The target was the DNA-directed RNA polymerase subunit Rpo7 from Candidatus Thermoplasmatota, and the binder was a nanobody, numbered sequentially along the chain shown.

Target sequence: MGEDLEAVSSKIVQETFEGTMDKQDGLILVAENVERIGEGKIIHGDGAIYQDVAFDALTFKPEQHEVIDGIICDVVEFGAFCHIGPLDALIHKSQIMDDHIVIDAENKRMEGRETKHSLKVGDVVRARIVTISLNEMNPRESKIGLTMRQPGMGKQEWRREDSQ

Starting binder sequence: QVQLVESGGGLVQAGGSLRLSCAASGFTSRIRYMRWYRQAPGKEREWVAAILRSGFEAYYADSVKGRFTISRDNAKNTVYLQMNSLKPEDTAVYYCNVALRRRSPTITDYWGQGTQVTVSA

A model of the two together, with the target as the first chain:
């Protein structure tokens, strides 16, 4: 009875909103704690009942200049792809390190020529978001660009003292 | 699985142009990016250009930047390589490559059979 209404409302909200994105709130991962607001309304000709609801959402919203941790998931000739939660981002090769980079895309790794700092699939990195263009229609097609060419960024072992 | 068919290769004089095509079929909605590679006789395969499915732009090797243009037609699941101002050193077999995420988190590469491009002096 009332449990059926709450369960149906929660299922509809979850099916409608989870996995959707908007520019204000980002990507909705989980919707829960659905509460009905007011009475349902029927729109003539449609036959559907329209019910206002409130719910809590766990969201993911990347923001420009945000510092994040991510996991390298691919290395290609123009850079590295990085998991940053539910979305992937690109670190262009010019943004990886202050060194001339030799990329071995076949073995999914790269190395700085002078520093010998290396990066490979599976590495955990810290990066700053420098470009964002969210795609509300296809969230996985959102453009997210990262940089690691700033102090405190990159792999933990790269955070070395300056050589003299 | 993904199947790739390259076409558009041939013989052309230096300074000329060719347009290569790579038609993809199969799980094309999972394609993350598409690339062109080339391999001259006796040399290692080298990357030429890439285009992303997402909002990132096209990328080029230094040796072809400004002369080659990669593009795609999503309706046909086809990627193109427009090659202008061709030089004899562009002579090679050109391969299409796609990368996609399958059901697991791993990324899988697929390769075409290649198309021959020959640039005469």
């Amino acid at each position: 009875m009332g449990e059926d209404l709450e369960a149906v409302s929660s299922k509809i909200v979850q099916e409608t909103f989870e996995g959707t994105m908007d520019k204000q709130d980002g990507l909705i991962l989980v919707a829960e704690n659905v509460e009905r607001i007011g009475e349902g309304k029927i729109i003539h000709g449609d036959g559907a009942i329209y019910q206002d609801v409130a719910f809590d959402a766990l969201t993911f919203k990347p923001e420009q200049h945000e510092v994040i941790d991510g996991i390298i998931c691919d290395v290609v000739e123009f850079g590295a792809f990085c998991h940053i939660g539910p979305l992937d981002a690109l670190i262009h090769k010019s943004q990886i390190m202050d060194d001339h980079i030799v990329i071995d895309a076949e073995n999914k790794r790269m190395e700085g020529r002078e520093t010998k700092h290396s990066l490979k699939v599976g590495d955990v990195v810290r990066a700053r978001i420098v470009t964002i263009s969210l795609n509300e229609m296809n969230p996985r097609e959102s453009k997210i660009g990262l940089t690691m060419r700033q102090p405190g960024m990159g792999k933990q072992e790269w955070r070395r003292e300056d050589s003299q | 699985q993904v199947q790739l068919v390259e076409s558009g290769g041939g013989l052309v004089q230096a300074g000329g142009s060719l347009r290569l095509s790579c038609a993809a079929s199969g799980f094309t909605s999972r394609i993350r990016y598409m690339r062109w590679y080339r391999q001259a006789p006796g040399k290692e395969r080298e990357w030429v250009a890439a285009i992303l499915r997402s909002g990132f732009e096209a990328y080029y090797a230094d040796s072809v930047k400004g002369r080659f243009t990669i593009s795609r037609d999503n309706a046909k699941n086809t990627v193109y390589l427009q090659m202008n101002s061709l030089k004899p050193e562009d002579t090679a077999v050109y391969y299409c490559n796609v990368a996609l995420r399958r059901r697991s988190p791993t990324i899988t590469d697929y390769w075409g059979q290649g198309t021959q491009v020959t640039v005469s002096a």

All structures were computed models, and whether each change helped or hurt binding was likewise a computational prediction that no experiment has tested.

The first mutant carried three CDR2 substitutions, Ala50Gly, Gly55Ser and Tyr59Phe, and ranked worse than the reference, which at this point was the starting design. Ala50 had rested against target Phe78, and Gly50 all but lost that contact. Ser55 gained contact with target Lys143, and binder Glu57 formed a salt bridge with the same lysine. Phe59 kept its predecessor's contacts with target Phe78, Leu90 and His92. The lost methyl group at position 50 may have mattered, but the three substitutions were not separated. The reference was unchanged.

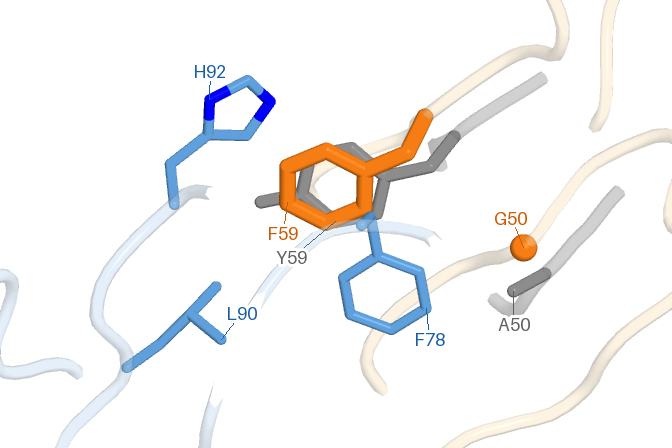
Close-up of Ala50Gly and Tyr59Phe with target residues Phe78, Leu90 and His92; the old side chains are gray, the new ones orange and the target's residues blue. Here and below, any dashes link polar atoms that lie close in one sampled model; the description keeps to bonds found in a majority of the models.

The next mutant combined Arg53Gln and Ser54Asn in CDR2 with Pro105Leu in CDR3. It came out ahead in the prediction and became the new reference. Arg53 had formed a salt bridge with target Glu141; Gln53 gave up that charge pairing but stayed in contact with the residue, as did Asn54 in place of Ser54. Pro105 had made no steady contact, whereas Leu105 lay against target Cys73. This added nonpolar contact may have outweighed the lost salt bridge, although no single substitution could be credited.

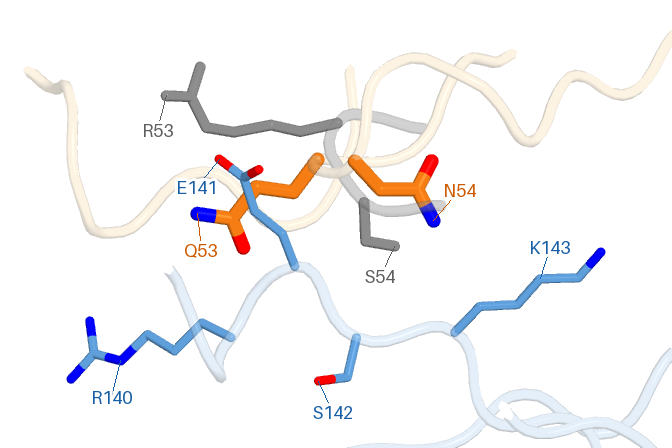
Close-up of Arg53Gln and Ser54Asn with target residues Arg140, Glu141, Ser142 and Lys143.

Arg32Asp and Tyr33Asp in CDR1 were then joined with Leu52Gln and Asn54Ile in CDR2, and this mutant was predicted to be severely damaging. In the reference, Arg32 paired with target Asp74 and Asp88, Tyr33 hydrogen-bonded to Asp74 and lay against Val76 and Phe81, Leu52 touched Phe78 and Phe81, and Asn54 met Glu141. The mutant gave no reliable model of the complex, so its new contacts could not be read. Two new aspartates facing an acidic part of the target would be expected to cause repulsion. The reference stayed as it was.

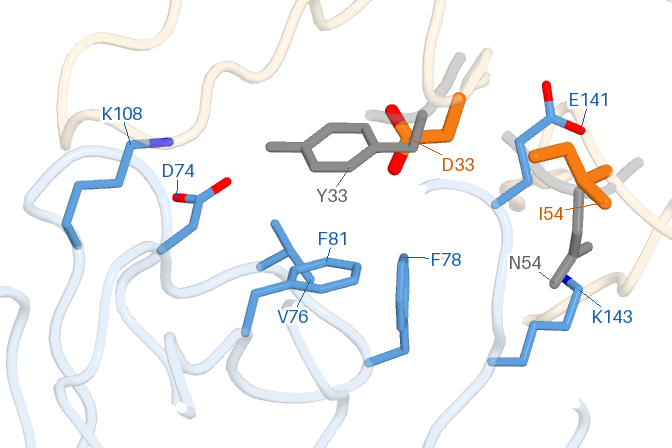
Close-up of Tyr33Asp and Asn54Ile with target residues Asp74, Val76, Phe78, Phe81, Lys108, Glu141 and Lys143.

Leu52Trp, in CDR2, was tested alone. A large predicted loss followed, and the reference was kept. Leu52 had sat against target Phe78 and Phe81; with Trp52 the modelling no longer placed the binder dependably. Because this was the only substitution, the loss belonged to it, and the likeliest reason was size: the indole was probably too bulky for the space that leucine had filled.

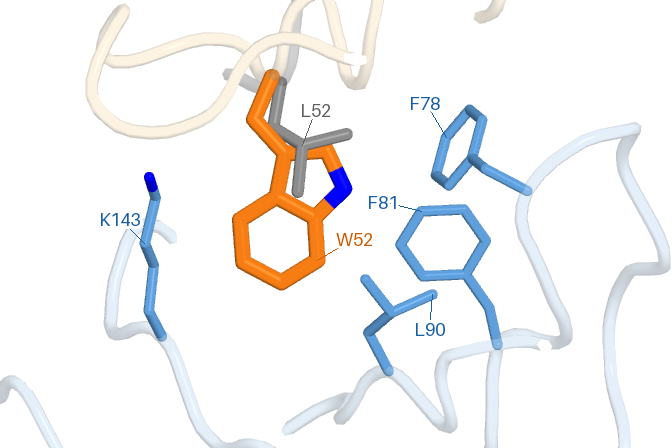
Close-up of Leu52Trp with target residues Phe78, Phe81, Leu90 and Lys143.

Arg32Phe, a single CDR1 substitution, ranked better than the reference and was carried forward. Arg32 had formed salt bridges with target Asp74 and Asp88 while also touching Phe81. Phe32 gave up both charge pairings but kept contact with Phe81 and Asp88, and binder Leu105 now reached target His83. An aromatic ring beside Phe81 was apparently worth more here than the arginine's charge.

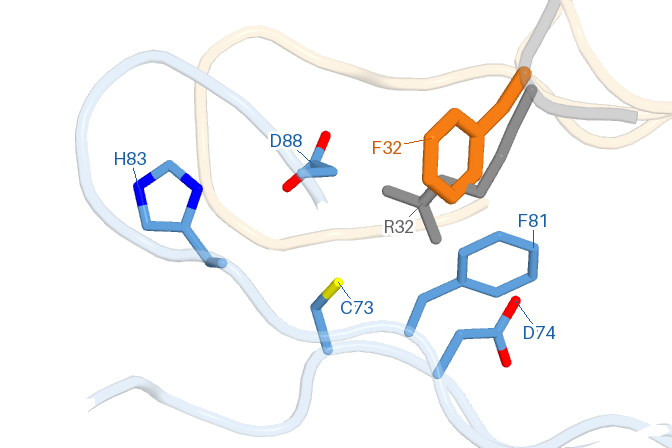
Close-up of Arg32Phe with target residues Cys73, Asp74, Phe81, His83 and Asp88.

With Leu52Arg and Gln53Glu in CDR2 and Ile107Tyr in CDR3, the next mutant fell far behind in the prediction, leaving the reference in place. Arg52 kept contact with target Phe81 but lost Phe78. Gln53 had hydrogen-bonded to the backbone of target Arg140 and touched both Arg140 and Glu141; Glu53 retained only the contact with Glu141, a residue of like charge. Tyr107 still met Asp74, as Ile107 had. Charge placed against Phe78, Phe81 and Glu141 was a plausible cause, though the shares of the three substitutions remained unknown.

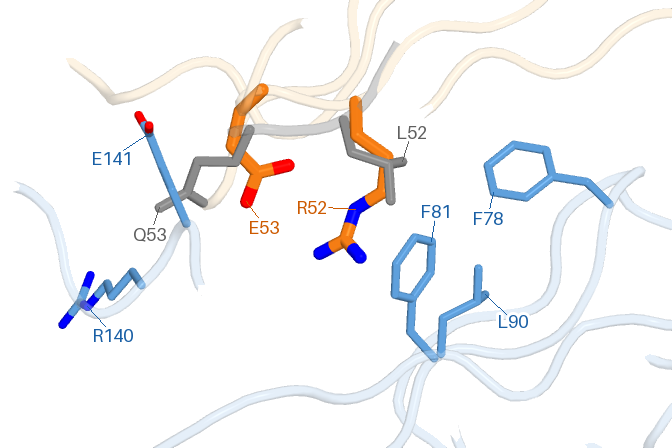
Close-up of Leu52Arg and Gln53Glu with target residues Phe78, Phe81, Leu90, Arg140 and Glu141.

Arg102Lys, in CDR3, was predicted to be tolerated, with no real change in rank, and was not adopted. Neither Arg102 nor Lys102 made a steady contact with the target, and the substitution preserved the positive charge, so a neutral result was unsurprising.

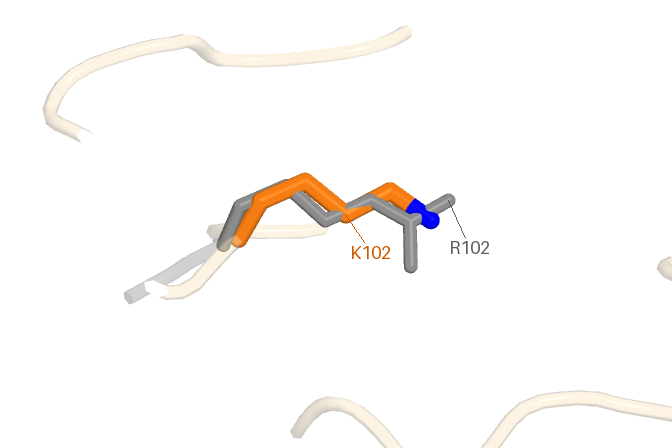
Close-up of Arg102Lys, with no target residue close enough to be drawn.

Four substitutions came next: Tyr33Gly in CDR1, Asn54Glu in CDR2, and Arg101Lys and Leu105Met in CDR3. Together they produced a large predicted loss, and the reference stood. Tyr33 had contacted target Asp74, Val76 and Phe81; Asn54 had contacted Glu141; Arg101 had hydrogen-bonded to His83 and paired with Asp88; and Leu105 had touched His83. No trustworthy arrangement was obtained for the mutant. Glycine has no side chain with which to replace the tyrosine's contacts, which may have contributed, but the combination hid each share.

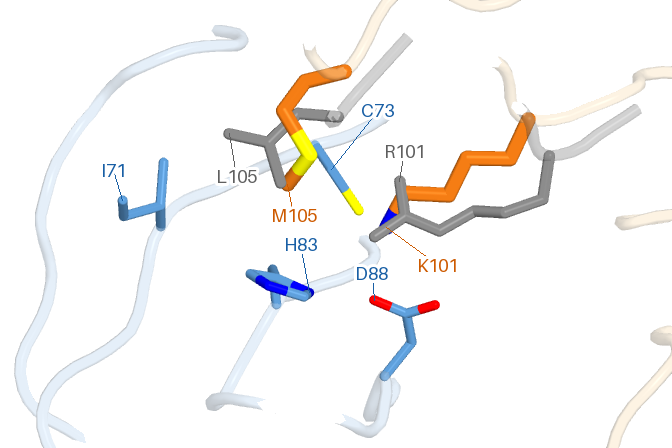
Close-up of Arg101Lys and Leu105Met, laid onto the earlier design's pose, with target residues Ile71, Cys73, His83 and Asp88.

Tyr59Phe, now alone in CDR2, ranked level with the reference, which was retained. Both side chains lay against target Phe78, Leu90 and His92. The ring, common to both, probably did most of the work, and the tyrosine's hydroxyl seemed to add little.

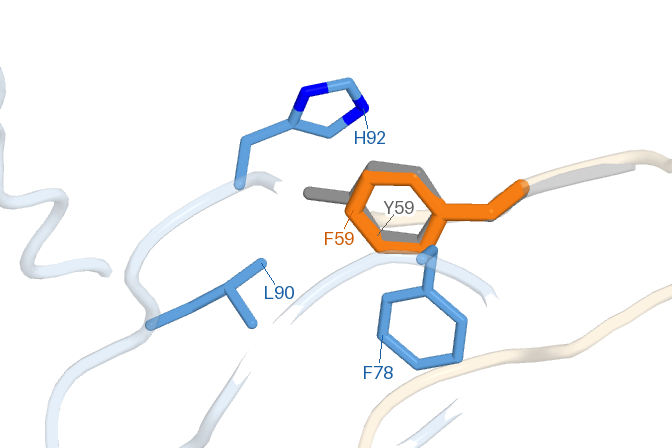
Close-up of Tyr59Phe with target residues Phe78, Leu90 and His92.

The mutant with Arg35Ser in CDR1, Tyr59Phe in CDR2 and Leu105Phe in CDR3 was predicted to be strongly damaging and was set aside. Arg35 had formed a salt bridge with target Glu77, while Ser35 made no steady contact. Phe59 again matched Tyr59, and Phe105 stayed against His83, adding a hydrogen bond from its own backbone. Elsewhere, Tyr37 lost its hydrogen bond to Glu77, and Arg30 and Tyr33 lost contacts with Arg140 and Asp74 respectively. As Tyr59Phe had been neutral alone, the loss of positive charge opposite Glu77 was a likelier contributor, though Leu105Phe could not be excluded.

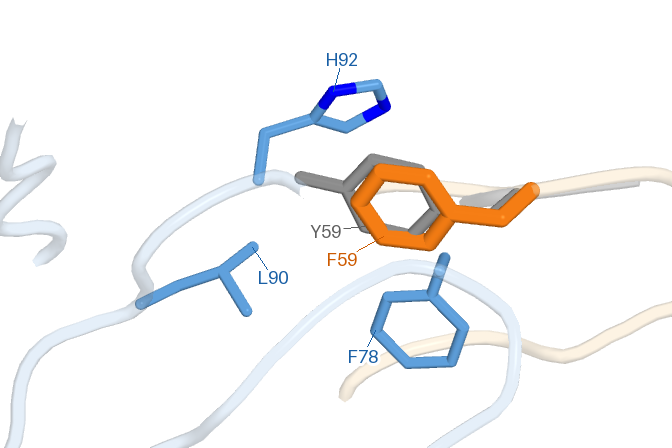
Close-up of Tyr59Phe with target residues Phe78, Leu90 and His92.

Arg101Lys, a lone CDR3 substitution, made no appreciable difference to the predicted ranking, and the reference kept Arg101. Lys101 lost the hydrogen bond to target His83 but preserved the salt bridge with Asp88. The shared positive charge was probably the feature that counted.

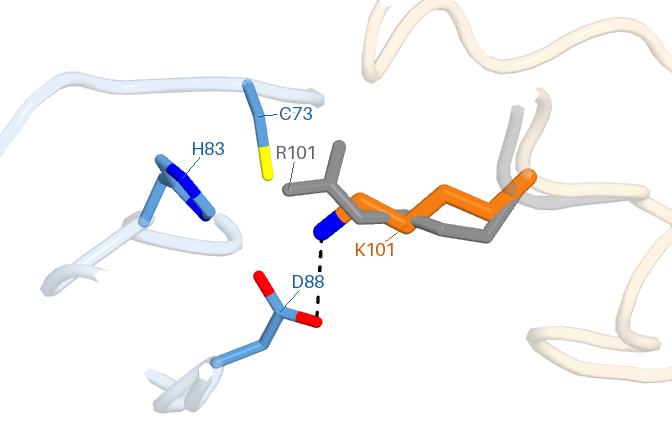
Close-up of Arg101Lys with target residues Cys73, His83 and Asp88.

Arg35Tyr in CDR1, Gln53Phe and Asn54Leu in CDR2, and Arg101Tyr in CDR3 were combined next, and the mutant ranked far worse than the unchanged reference. The original side chains had paired with target Glu77 (Arg35) and Asp88 (Arg101) and had contacted Glu141 (Gln53 and Asn54). The replacements yielded no dependable pose. Removing two positive charges that faced acidic residues offered one reasonable explanation, but the effects were not separated.

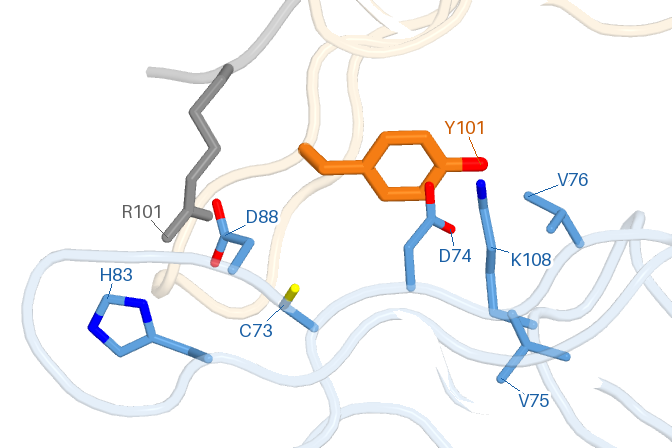
Close-up of Arg101Tyr, laid onto the earlier design's pose, with target residues Cys73, Asp74, Val75, Val76, His83, Asp88 and Lys108.

Four CDR3 substitutions, Leu100Ala, Arg101Lys, Ser104Pro and Thr108Asp, gave a predicted gain as a group, and all four entered the reference. Lys101 kept the salt bridge with target Asp88. Pro104 came to rest on His83, where Ser104 had made no steady contact, while Leu105 moved from His83 to Cys73. Positions 100 and 108 lacked steady contacts before and after. Arg30 also gained a salt bridge with Asp88. Since Arg101Lys had been neutral alone, the gain probably arose from the other substitutions or from the combination; the contact made by Pro104 was one candidate.

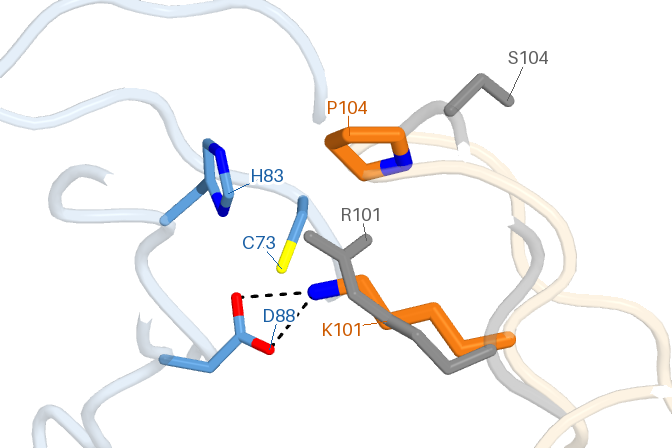
Close-up of Arg101Lys and Ser104Pro with target residues Cys73, His83 and Asp88.

Arg30Glu, in CDR1, came out even with the reference and was not taken up. Arg30 had paired with target Asp88 while lying close to the like-charged Arg140. Glu30 reversed the pattern, giving up Asp88 and forming a salt bridge with Arg140; binder Asn74 also gained a hydrogen bond to Glu141. With target residues of both charges nearby, one pairing seemed to compensate for the other.

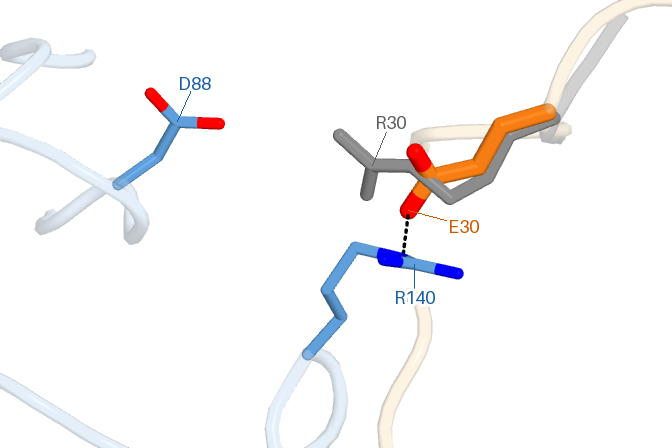
Close-up of Arg30Glu with target residues Asp88 and Arg140.

A mutant bearing Arg35Glu in CDR1 and Leu52Phe, Gln53Ser and Glu57Phe in CDR2 fell far behind in the prediction, so the reference was retained. Arg35 had paired with target Glu77, Leu52 had contacted Phe78 and Phe81, Gln53 had met Glu141, and Glu57 had lain against Lys143. The model of the mutant was too uncertain to show what replaced these contacts. Glu35 would have set like charges against each other at Glu77, a probable but unisolated cause.

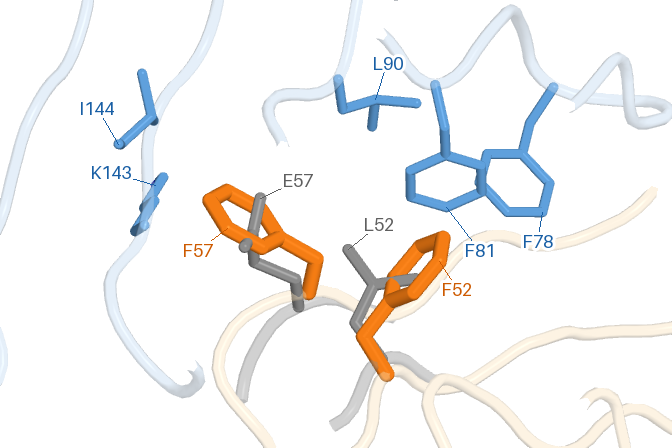
Close-up of Leu52Phe and Glu57Phe, laid onto the earlier design's pose, with target residues Phe78, Phe81, Leu90, Lys143 and Ile144.

The best design overall was therefore the reference established by the four CDR3 substitutions. It also carried Arg32Phe, Arg53Gln, Ser54Asn and Pro105Leu, and was predicted to rank far better than the starting design.

Final binder sequence: QVQLVESGGGLVQAGGSLRLSCAASGFTSRIFYMRWYRQAPGKEREWVAAILQNGFEAYYADSVKGRFTISRDNAKNTVYLQMNSLKPEDTAVYYCNVAAKRRPLTIDDYWGQGTQVTVSA

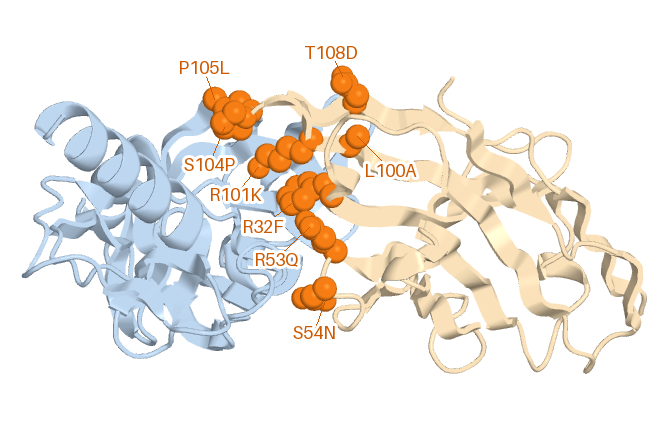
The whole final complex, with the target pale blue, the binder pale orange and the side chains that differ from the start shown as orange spheres.

Taken together, the predictions favored a binder that set compact nonpolar and aromatic side chains against target Phe78 and Phe81 and positive charge against Glu77 and Asp88. Leu52 was the clearest requirement: tryptophan alone was severely damaging, and arginine, glutamine and phenylalanine appeared only in mutants that failed badly. Phenylalanine was preferred to arginine at position 32, and either tyrosine or phenylalanine served at position 59. Tyr33 was best kept, since aspartate and glycine there occurred only in heavily penalized combinations. Ala50 also seemed worth keeping, on weaker evidence.

Arg35, opposite Glu77, was never replaced without a large predicted loss, although always alongside other substitutions. Position 101 accepted arginine or lysine opposite Asp88, and position 30 accepted either charge. Near Glu141, neutral polar Gln53 and Asn54 belonged to the favored design; acidic or nonpolar replacements there appeared only in poorly ranked groups and were best avoided. In CDR3, Pro104 and Leu105 arrived with predicted gains, but within groups, so their individual value remained open.